# Antibody substitutions at the CCN2 IGFBP domain

A leucine on a short strand sits at the centre of this site, just ahead of a loop rich in glycine and cysteine. The target is the IGFBP N-terminal domain of bovine CCN family member 2 (CCN2), and the binder is an antibody Fv.

Target sequence: QDCSAPCQCPAGPAPRCPAGVSLVLDGCGCCRVCAKQLSELCTERDPCDPHKGLFCDFGSPANRKIGVCTAK

Starting design: VH: QVQLVQSGAEVKKPGASVKVSCKASGYTSTYYFMNWVRQAPRQGLEWMGMINTNNGFTRYAQKFKDRVTMTRDTSTSTVYMELSSLRSEDTAVYYCARLPYPITEDYDSTYWGQGTLVTVSS VL: DIVMTQTPLSLSVTPGQPASISCRSSESLLINYDDSLLYWYLHKPGQPPQLLIYLASNRASGVPDRFSGSGSGTDFTLKISRVEAEDVGVYYCMQGVEPPWTFGGGTKVEIK

In silico complex, binder last:
Amino acid sequence: QDCSAPCQCPAGPAPRCPAGVSLVLDGCGCCRVCAKQLSELCTERDPCDPHKGLFCDFGSPANRKIGVCTAK
Amino acid sequence: QVQLVQSGAEVKKPGASVKVSCKASGYTSTYYFMNWVRQAPRQGLEWMGMINTNNGFTRYAQKFKDRVTMTRDTSTSTVYMELSSLRSEDTAVYYCARLPYPITEDYDSTYWGQGTLVTVSS
Amino acid sequence: DIVMTQTPLSLSVTPGQPASISCRSSESLLINYDDSLLYWYLHKPGQPPQLLIYLASNRASGVPDRFSGSGSGTDFTLKISRVEAEDVGVYYCMQGVEPPWTFGGGTKVEIK
């Protein structure tokens, strides 16, 4: 959440995502992560796969910190 | 079709601030980073920072950290870059851009605005 | 910060002849055992930069096959097999490994 701190990413090579899963920057533009897929849990930092048109649906309560990847 | 349209050229005096806008259209995804890259006369390309247009988080190049502010207005799909305490060496063409980080879809991930000339002169 | 070093600073090329541009990074650009996050742009006067090559060796959509990229890790090359008048401009390499995203100093290509 605090994107001004130095990046702290797992050591070693970036993950090689499964076929059909996009490798993206996390919400702070810090670490490379495999994007969340349909029906998976997501956060502002752990995004849904944008190349499949998925978005993170946090639901009706505005204060939720965890959402579900949803197709439009 | 995806387009990034920037605000027009600006002439400023040293010590002033400038705010350049970048309006995005034609995108199918709302999750991306908008970058700002500038080029001073007879110089190379220089990255200034980026903003996550989905959540508003920013990351600035150290050189500009104390003088740059990037913001976005999701209702108009517009990002802004404001540079304060301008000096003559800030004279440059400023570009907004979506860059192709590790994402390989170049049709969705690499677009540049037309550029905005900012001239700082006494 | 990852420093990107390009050579030469400029090239003057007879139309139809090949050109070769070198880019070297201060750190490895590998994100895994196979992919290097190295990008080539062409910047023509009056236009925004145009992506030519992504991931060191892949041509972007619409880029002619006379452009090719090679290299891995820290040493990369852009080749133009036959330079045409429309290829005039300044070529930049860029690394996508970690912010700040950094560019090489540029290589100006001219027709003589």

All structures are computed, and each substitution's effect is inferred from the predicted interface rather than measured. HC and LC mark heavy- and light-chain residues, numbered sequentially along each chain; unprefixed residues belong to the target.

Initially, HC F33, HC Y101 and LC W101 surround that leucine, L25. HC Y31 hydrogen-bonds to the backbone of L25, D26 and G27 and rests against P47 and P50. CDR-H2 lies along G27 and C28, while CDR-H3 reaches H51. Each trial modifies the current lead, beginning with this design.

## Trial 1: HC I103H+E105S

HC I103H+E105S brings a large predicted loss. Both original side chains lie against H51, and without them the antibody cannot be placed reliably. Reduced nonpolar contact may contribute, but there are no dependable new contacts to examine.

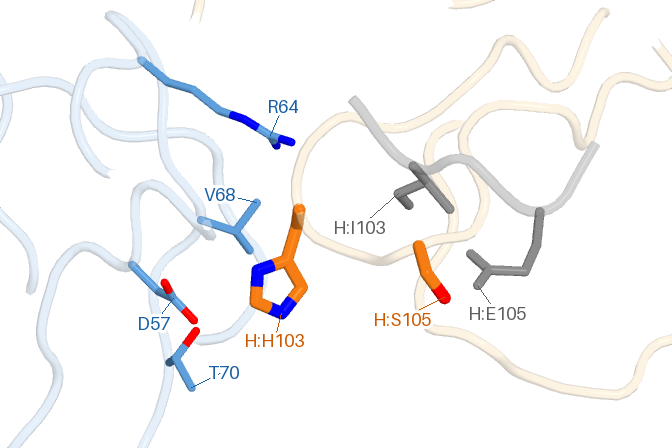
HC I103H+E105S near target D57, R64, V68 and T70 (blue), with old side chains gray, new ones orange and the old binder laid onto the new pose. Each close-up shows one of several predicted models, with close polar atoms joined by dashes; a bond that most other predictions lack is treated as absent in the text.

## Trial 2: HC I103E+E105P

With HC I103E+E105P, computed binding goes up sharply, and this design becomes the current lead. Both positions leave H51: the glutamate lies against L23, and the proline has no consistent partner. Elsewhere, HC T58 gains backbone hydrogen bonds with Q1 and C3, and HC F57 meets E44. Proline restricts backbone motion and may help shape CDR-H3, although the two effects cannot be separated.

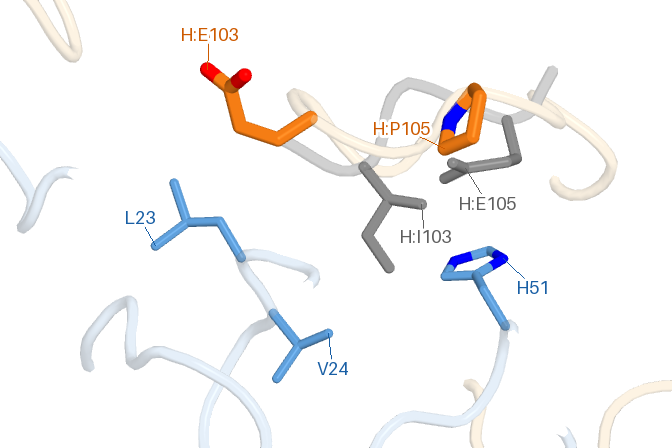
HC I103E+E105P with target L23, V24 and H51.

## Trial 3: HC F57N+D106S+Y107P

HC F57N+D106S+Y107P scores below the current lead. The HC F57 ring spans Q1, C3, C28 and E44, whereas the smaller asparagine keeps C3 and bonds to the G27 backbone. The HC T58 bonds disappear. In CDR-H3, where neither old residue has a steady partner, the serine only grazes H51 and the proline adds no contact. Lost aromatic coverage is one plausible cost.

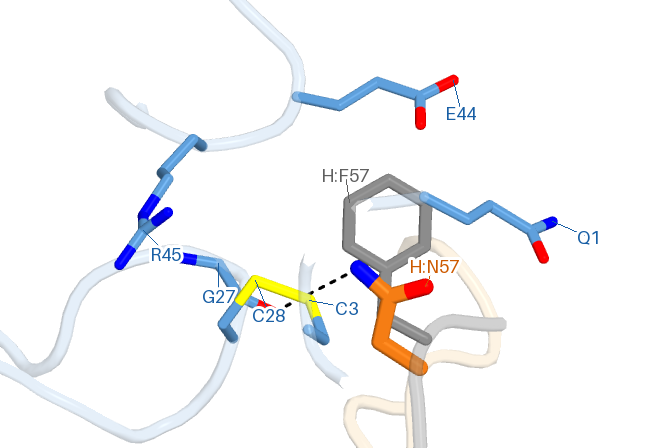
HC F57N among target Q1, C3, G27, C28, E44 and R45.

## Trial 4: HC Y31S+R59Y + LC W101Y

The modelled interface deteriorates severely with HC Y31S+R59Y + LC W101Y, leaving no trustworthy pose. These substitutions alter the HC Y31 hydrogen-bond network, the HC R59 bond to the C28 backbone and the LC W101 contact with L25 all at once. Serine is probably too short to stand in for tyrosine, but any of the three could be responsible.

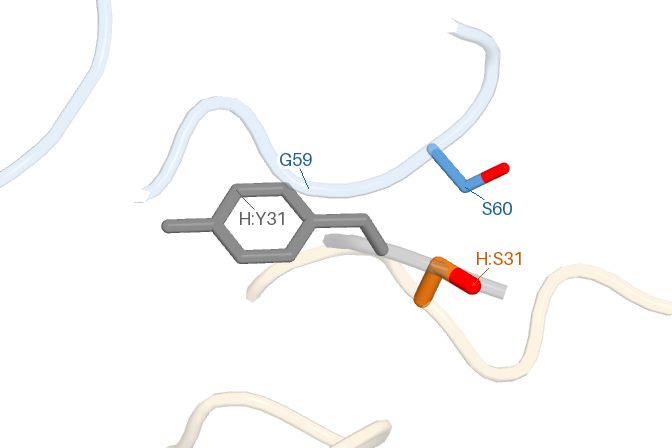
HC Y31S near target G59 and S60, with the old binder overlaid on the new pose.

## Trial 5: HC Y101F+T104S + LC Y33E+G96N

HC Y101F+T104S + LC Y33E+G96N is predicted to be beneficial, and all four substitutions carry forward. HC Y101 has no steady contact by this stage, while phenylalanine settles against L25, a natural partner for a ring without a hydroxyl. HC 104 trades packing against H51 for a backbone hydrogen bond to it.

LC 33 still only brushes R16, LC 96 keeps its backbone bond to R32, and LC P99 gains contact with C7. Better coverage of L25 is a reasonable explanation, though it is not isolated.

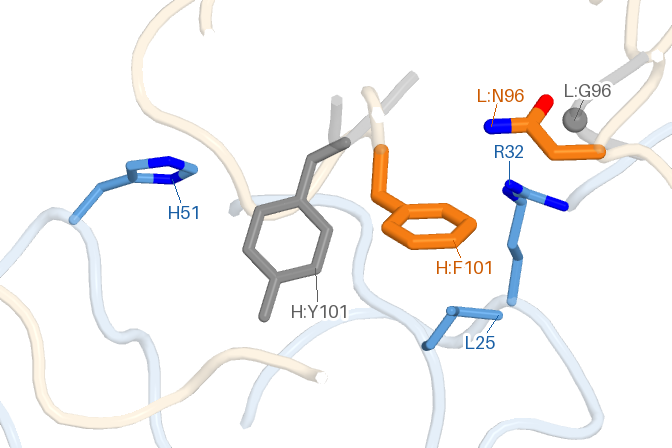
HC Y101F + LC G96N with target L25, R32 and H51.

## Trial 6: HC D106S+Y107P

Computed binding goes down with HC D106S+Y107P. Neither position holds the target before or after, beyond a glancing serine contact with H51, yet the pose shifts. HC Y31 loses its bonds to L25 and D26 and its contact with P47, while HC T30 meets P50 and G53. The effect is probably indirect, through loop shape, and the pair may also account for some of the loss in trial 3.

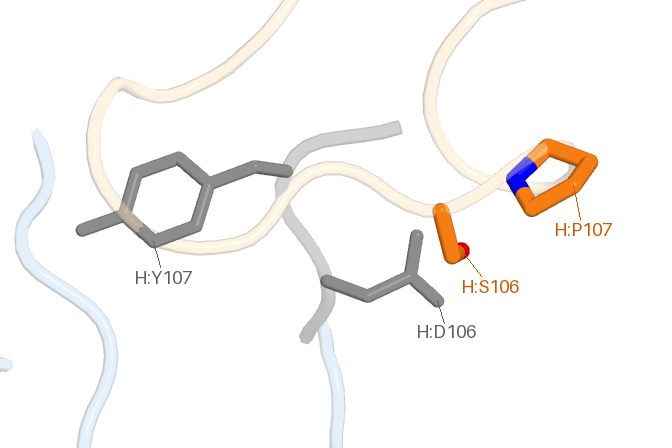
HC D106S+Y107P, with the old binder overlaid on the new pose and no target residue near enough to draw.

## Trial 7: HC F57N+Y107P + LC I31V

HC F57N+Y107P + LC I31V gives a predicted loss. The asparagine again keeps C3 and bonds to G27 while giving up Q1, C28 and E44, and the HC T58 bonds vanish again. HC 107 stays off the target, and LC V31 preserves the backbone bond to A14 while adding packing there. The contacts point tentatively to CDR-H2.

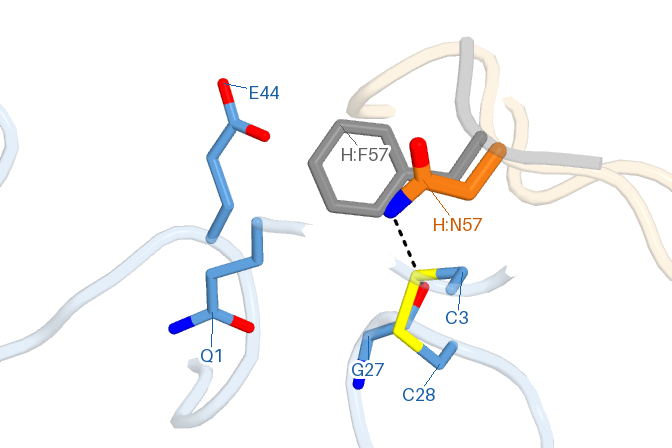
HC F57N beside target Q1, C3, G27, C28 and E44.

## Trial 8: HC Y31L+P105Y + LC W101Y

HC Y31L+P105Y + LC W101Y scores far below the current lead, and its placement is uncertain. Leucine cannot supply the side-chain hydrogen bonds of HC Y31. The other substitutions remove a proline that now rests on H51 and shrink the ring beside L25. As in trial 4, HC 31 and LC 101 change together, so their individual importance is unresolved.

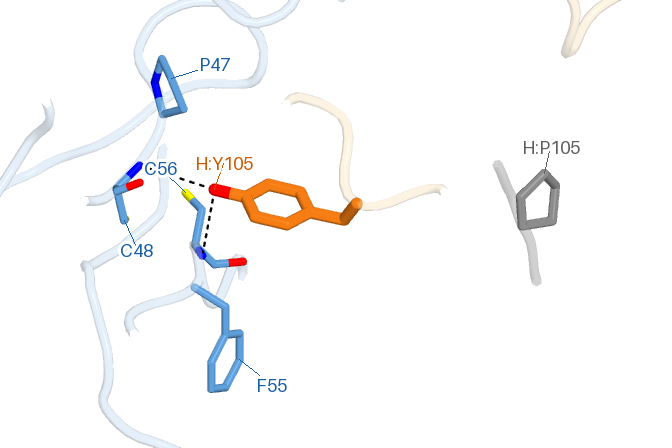
HC P105Y near target P47, C48, F55 and C56, with the old binder overlaid on the new pose.

## Trial 9: HC G56H + LC N32D+P99L+W101V

A large predicted loss follows HC G56H + LC N32D+P99L+W101V. Valine does not reach L25 as the tryptophan does, LC 99 leaves C7, and LC 32 loosens against R16. HC 56 loses only a faint contact with Q1. Although unchanged, HC Y31 lets go of L25, D26 and P47, suggesting that light-chain packing helps position the heavy chain.

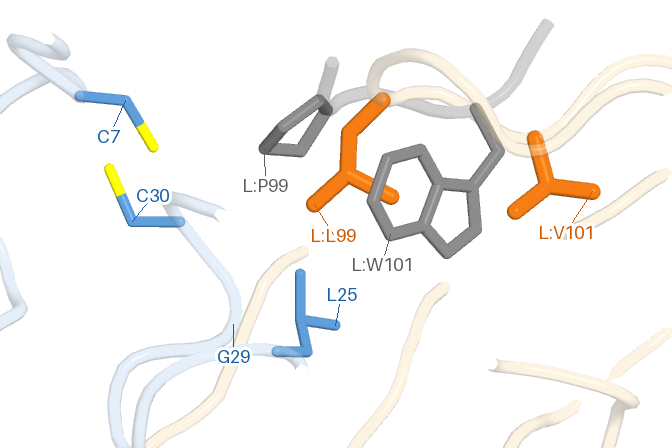
LC P99L+W101V with target C7, L25, G29 and C30.

## Trial 10: HC F57N+P102A

HC F57N+P102A is predicted to be deleterious. The asparagine bonds to both G27 and E44, but its packing narrows to C3 and the HC T58 bonds are lost once more. HC 102 goes from resting against R32 to skimming L23 and R32, while HC E103 gains a backbone bond with L23. The added polar contacts apparently fail to repay what is lost.

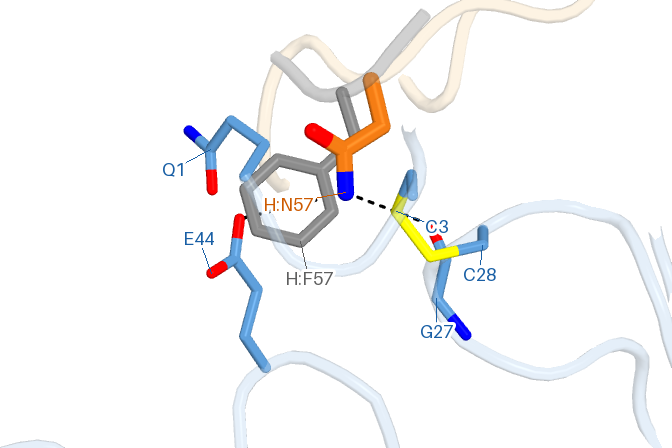
HC F57N with target Q1, C3, G27, C28 and E44.

## Trial 11: HC F33L+F101Y+S104I+P105E

Computed binding drops steeply with HC F33L+F101Y+S104I+P105E. HC 33 retains L25 but loses C28 and G29, and HC 101 moves from L25 to V24, P50 and H51. At H51, HC 104 swaps its hydrogen bond for packing and HC 105 disengages. HC Y31 also loses L25, D26 and P47. Thinner aromatic coverage around L25 may unsettle the whole arrangement.

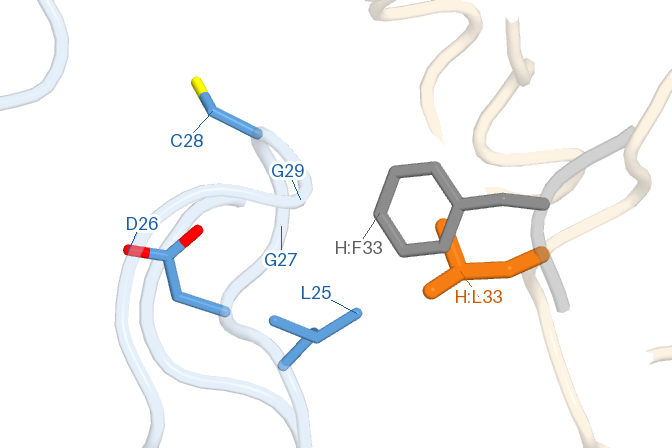
HC F33L beside target L25 through G29.

## Trial 12: HC P102A+E103I+Y107P

The modelled interface improves slightly with HC P102A+E103I+Y107P, which becomes the current lead. HC 102 moves from R32 to V24. HC 103, an isoleucine again, leaves V24 and H51 to pack against L23 and pair with its backbone. HC F101 adds a backbone bond with L25, while HC P107 has no steady partner.

CDR-H3 thus runs along the target's nonpolar strand, perhaps helped by alanine's greater backbone freedom. HC F33 loses C28 and HC F57 loses Q1 and E44, which may limit the gain.

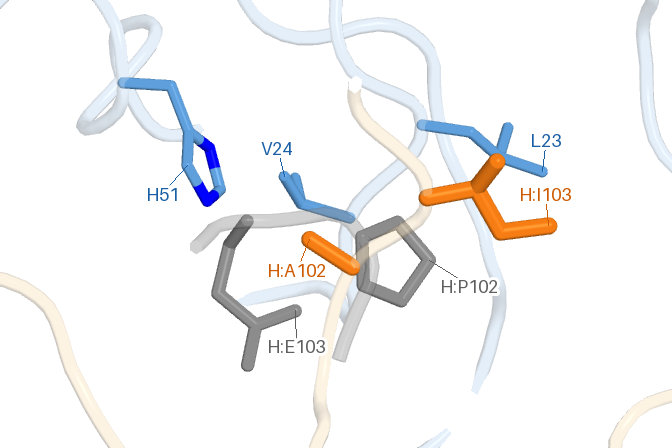
HC P102A+E103I with target L23, V24 and H51, the old binder overlaid on the new pose.

## Trial 13: LC I31V+V97L

LC I31V+V97L is predicted to be neutral and is not carried forward. LC 31 loses packing against A14 but keeps its backbone bond, and LC 97 keeps its backbone bond to R32. Because these bonds use the main chain, they probably tolerate modest changes in aliphatic size.

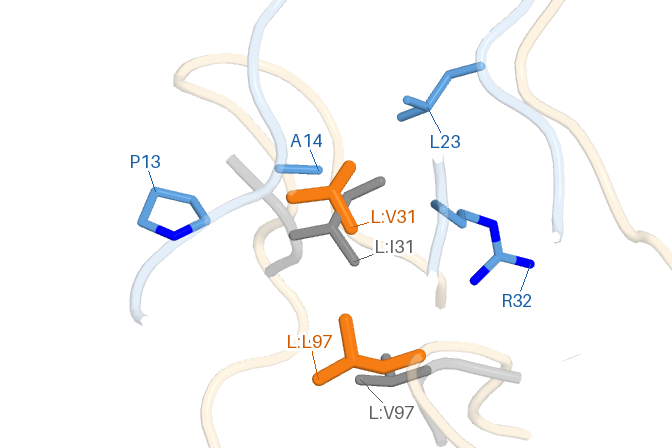
LC I31V+V97L with target P13, A14, L23 and R32.

## Trial 14: HC F57N+F101Y+S104T + LC I31V

HC F57N+F101Y+S104T + LC I31V scores far below the current lead. HC 101 still touches V24 and L25, but its backbone bond switches from L25 to R32. HC 57 exchanges C28 packing for a bond to E44, HC 104 loses S22, and LC 31 keeps only its A14 bond. HC Y31 loses its bonds to L25, D26 and G27. The added hydroxyl at HC 101 may disturb the fit, consistent with trials 5 and 11, though it is never tested alone.

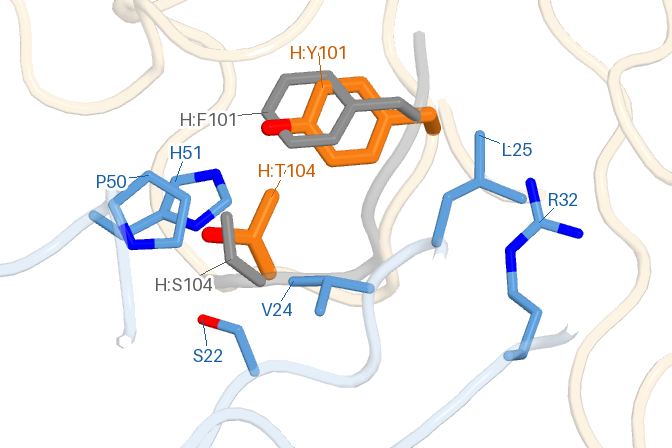
HC F101Y+S104T with target S22, V24, L25, R32, P50 and H51.

## The resulting design

The best design comes from trial 12 and carries HC Y101F+P102A+T104S+E105P+Y107P + LC Y33E+G96N. Its computed binding is far above that of the start, with moderate confidence in the predicted interface.

Final sequence: VH: QVQLVQSGAEVKKPGASVKVSCKASGYTSTYYFMNWVRQAPRQGLEWMGMINTNNGFTRYAQKFKDRVTMTRDTSTSTVYMELSSLRSEDTAVYYCARLPFAISPDPDSTYWGQGTLVTVSS VL: DIVMTQTPLSLSVTPGQPASISCRSSESLLINEDDSLLYWYLHKPGQPPQLLIYLASNRASGVPDRFSGSGSGTDFTLKISRVEAEDVGVYYCMQNVEPPWTFGGGTKVEIK

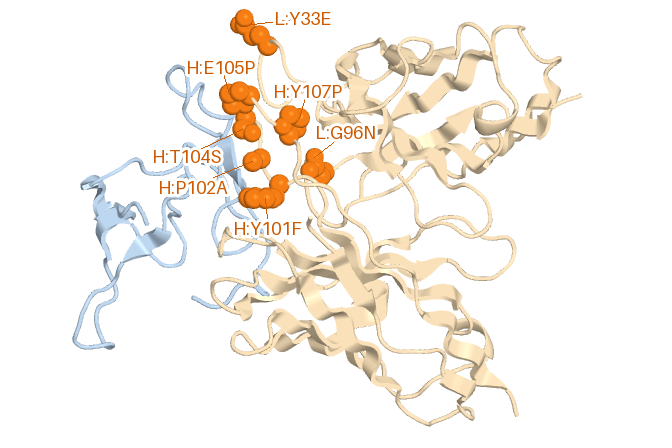
The final complex, with the target pale blue, the binder pale orange and side chains that differ from the start as orange spheres.

## What this target wants

The predictions favor aromatic side chains around L25, supplied by HC F33, HC F101 and LC W101, with another ring at HC 57 covering C3 and C28. They also favor hydrogen bonds to the exposed backbone from L25 to C28, made by HC Y31, HC N52, HC N55 and HC R59.

In CDR-H3, the preferred combination places a small HC A102 against V24, a nonpolar HC I103 along L23 and a small polar HC S104 at H51, followed by proline. At the rim, LC D34 forms a salt bridge with R16, and LC 31 and LC 97 accept conservative aliphatic substitutions.

The predictions disfavor combinations that replace HC Y31, shrink HC F33 or LC W101, or restore tyrosine at HC 101. Every design with HC F57N also scores lower, despite new hydrogen bonds, as does the pair HC D106S+Y107P. These preferences all come from grouped substitutions, so they are firmer for the combinations than for any single position.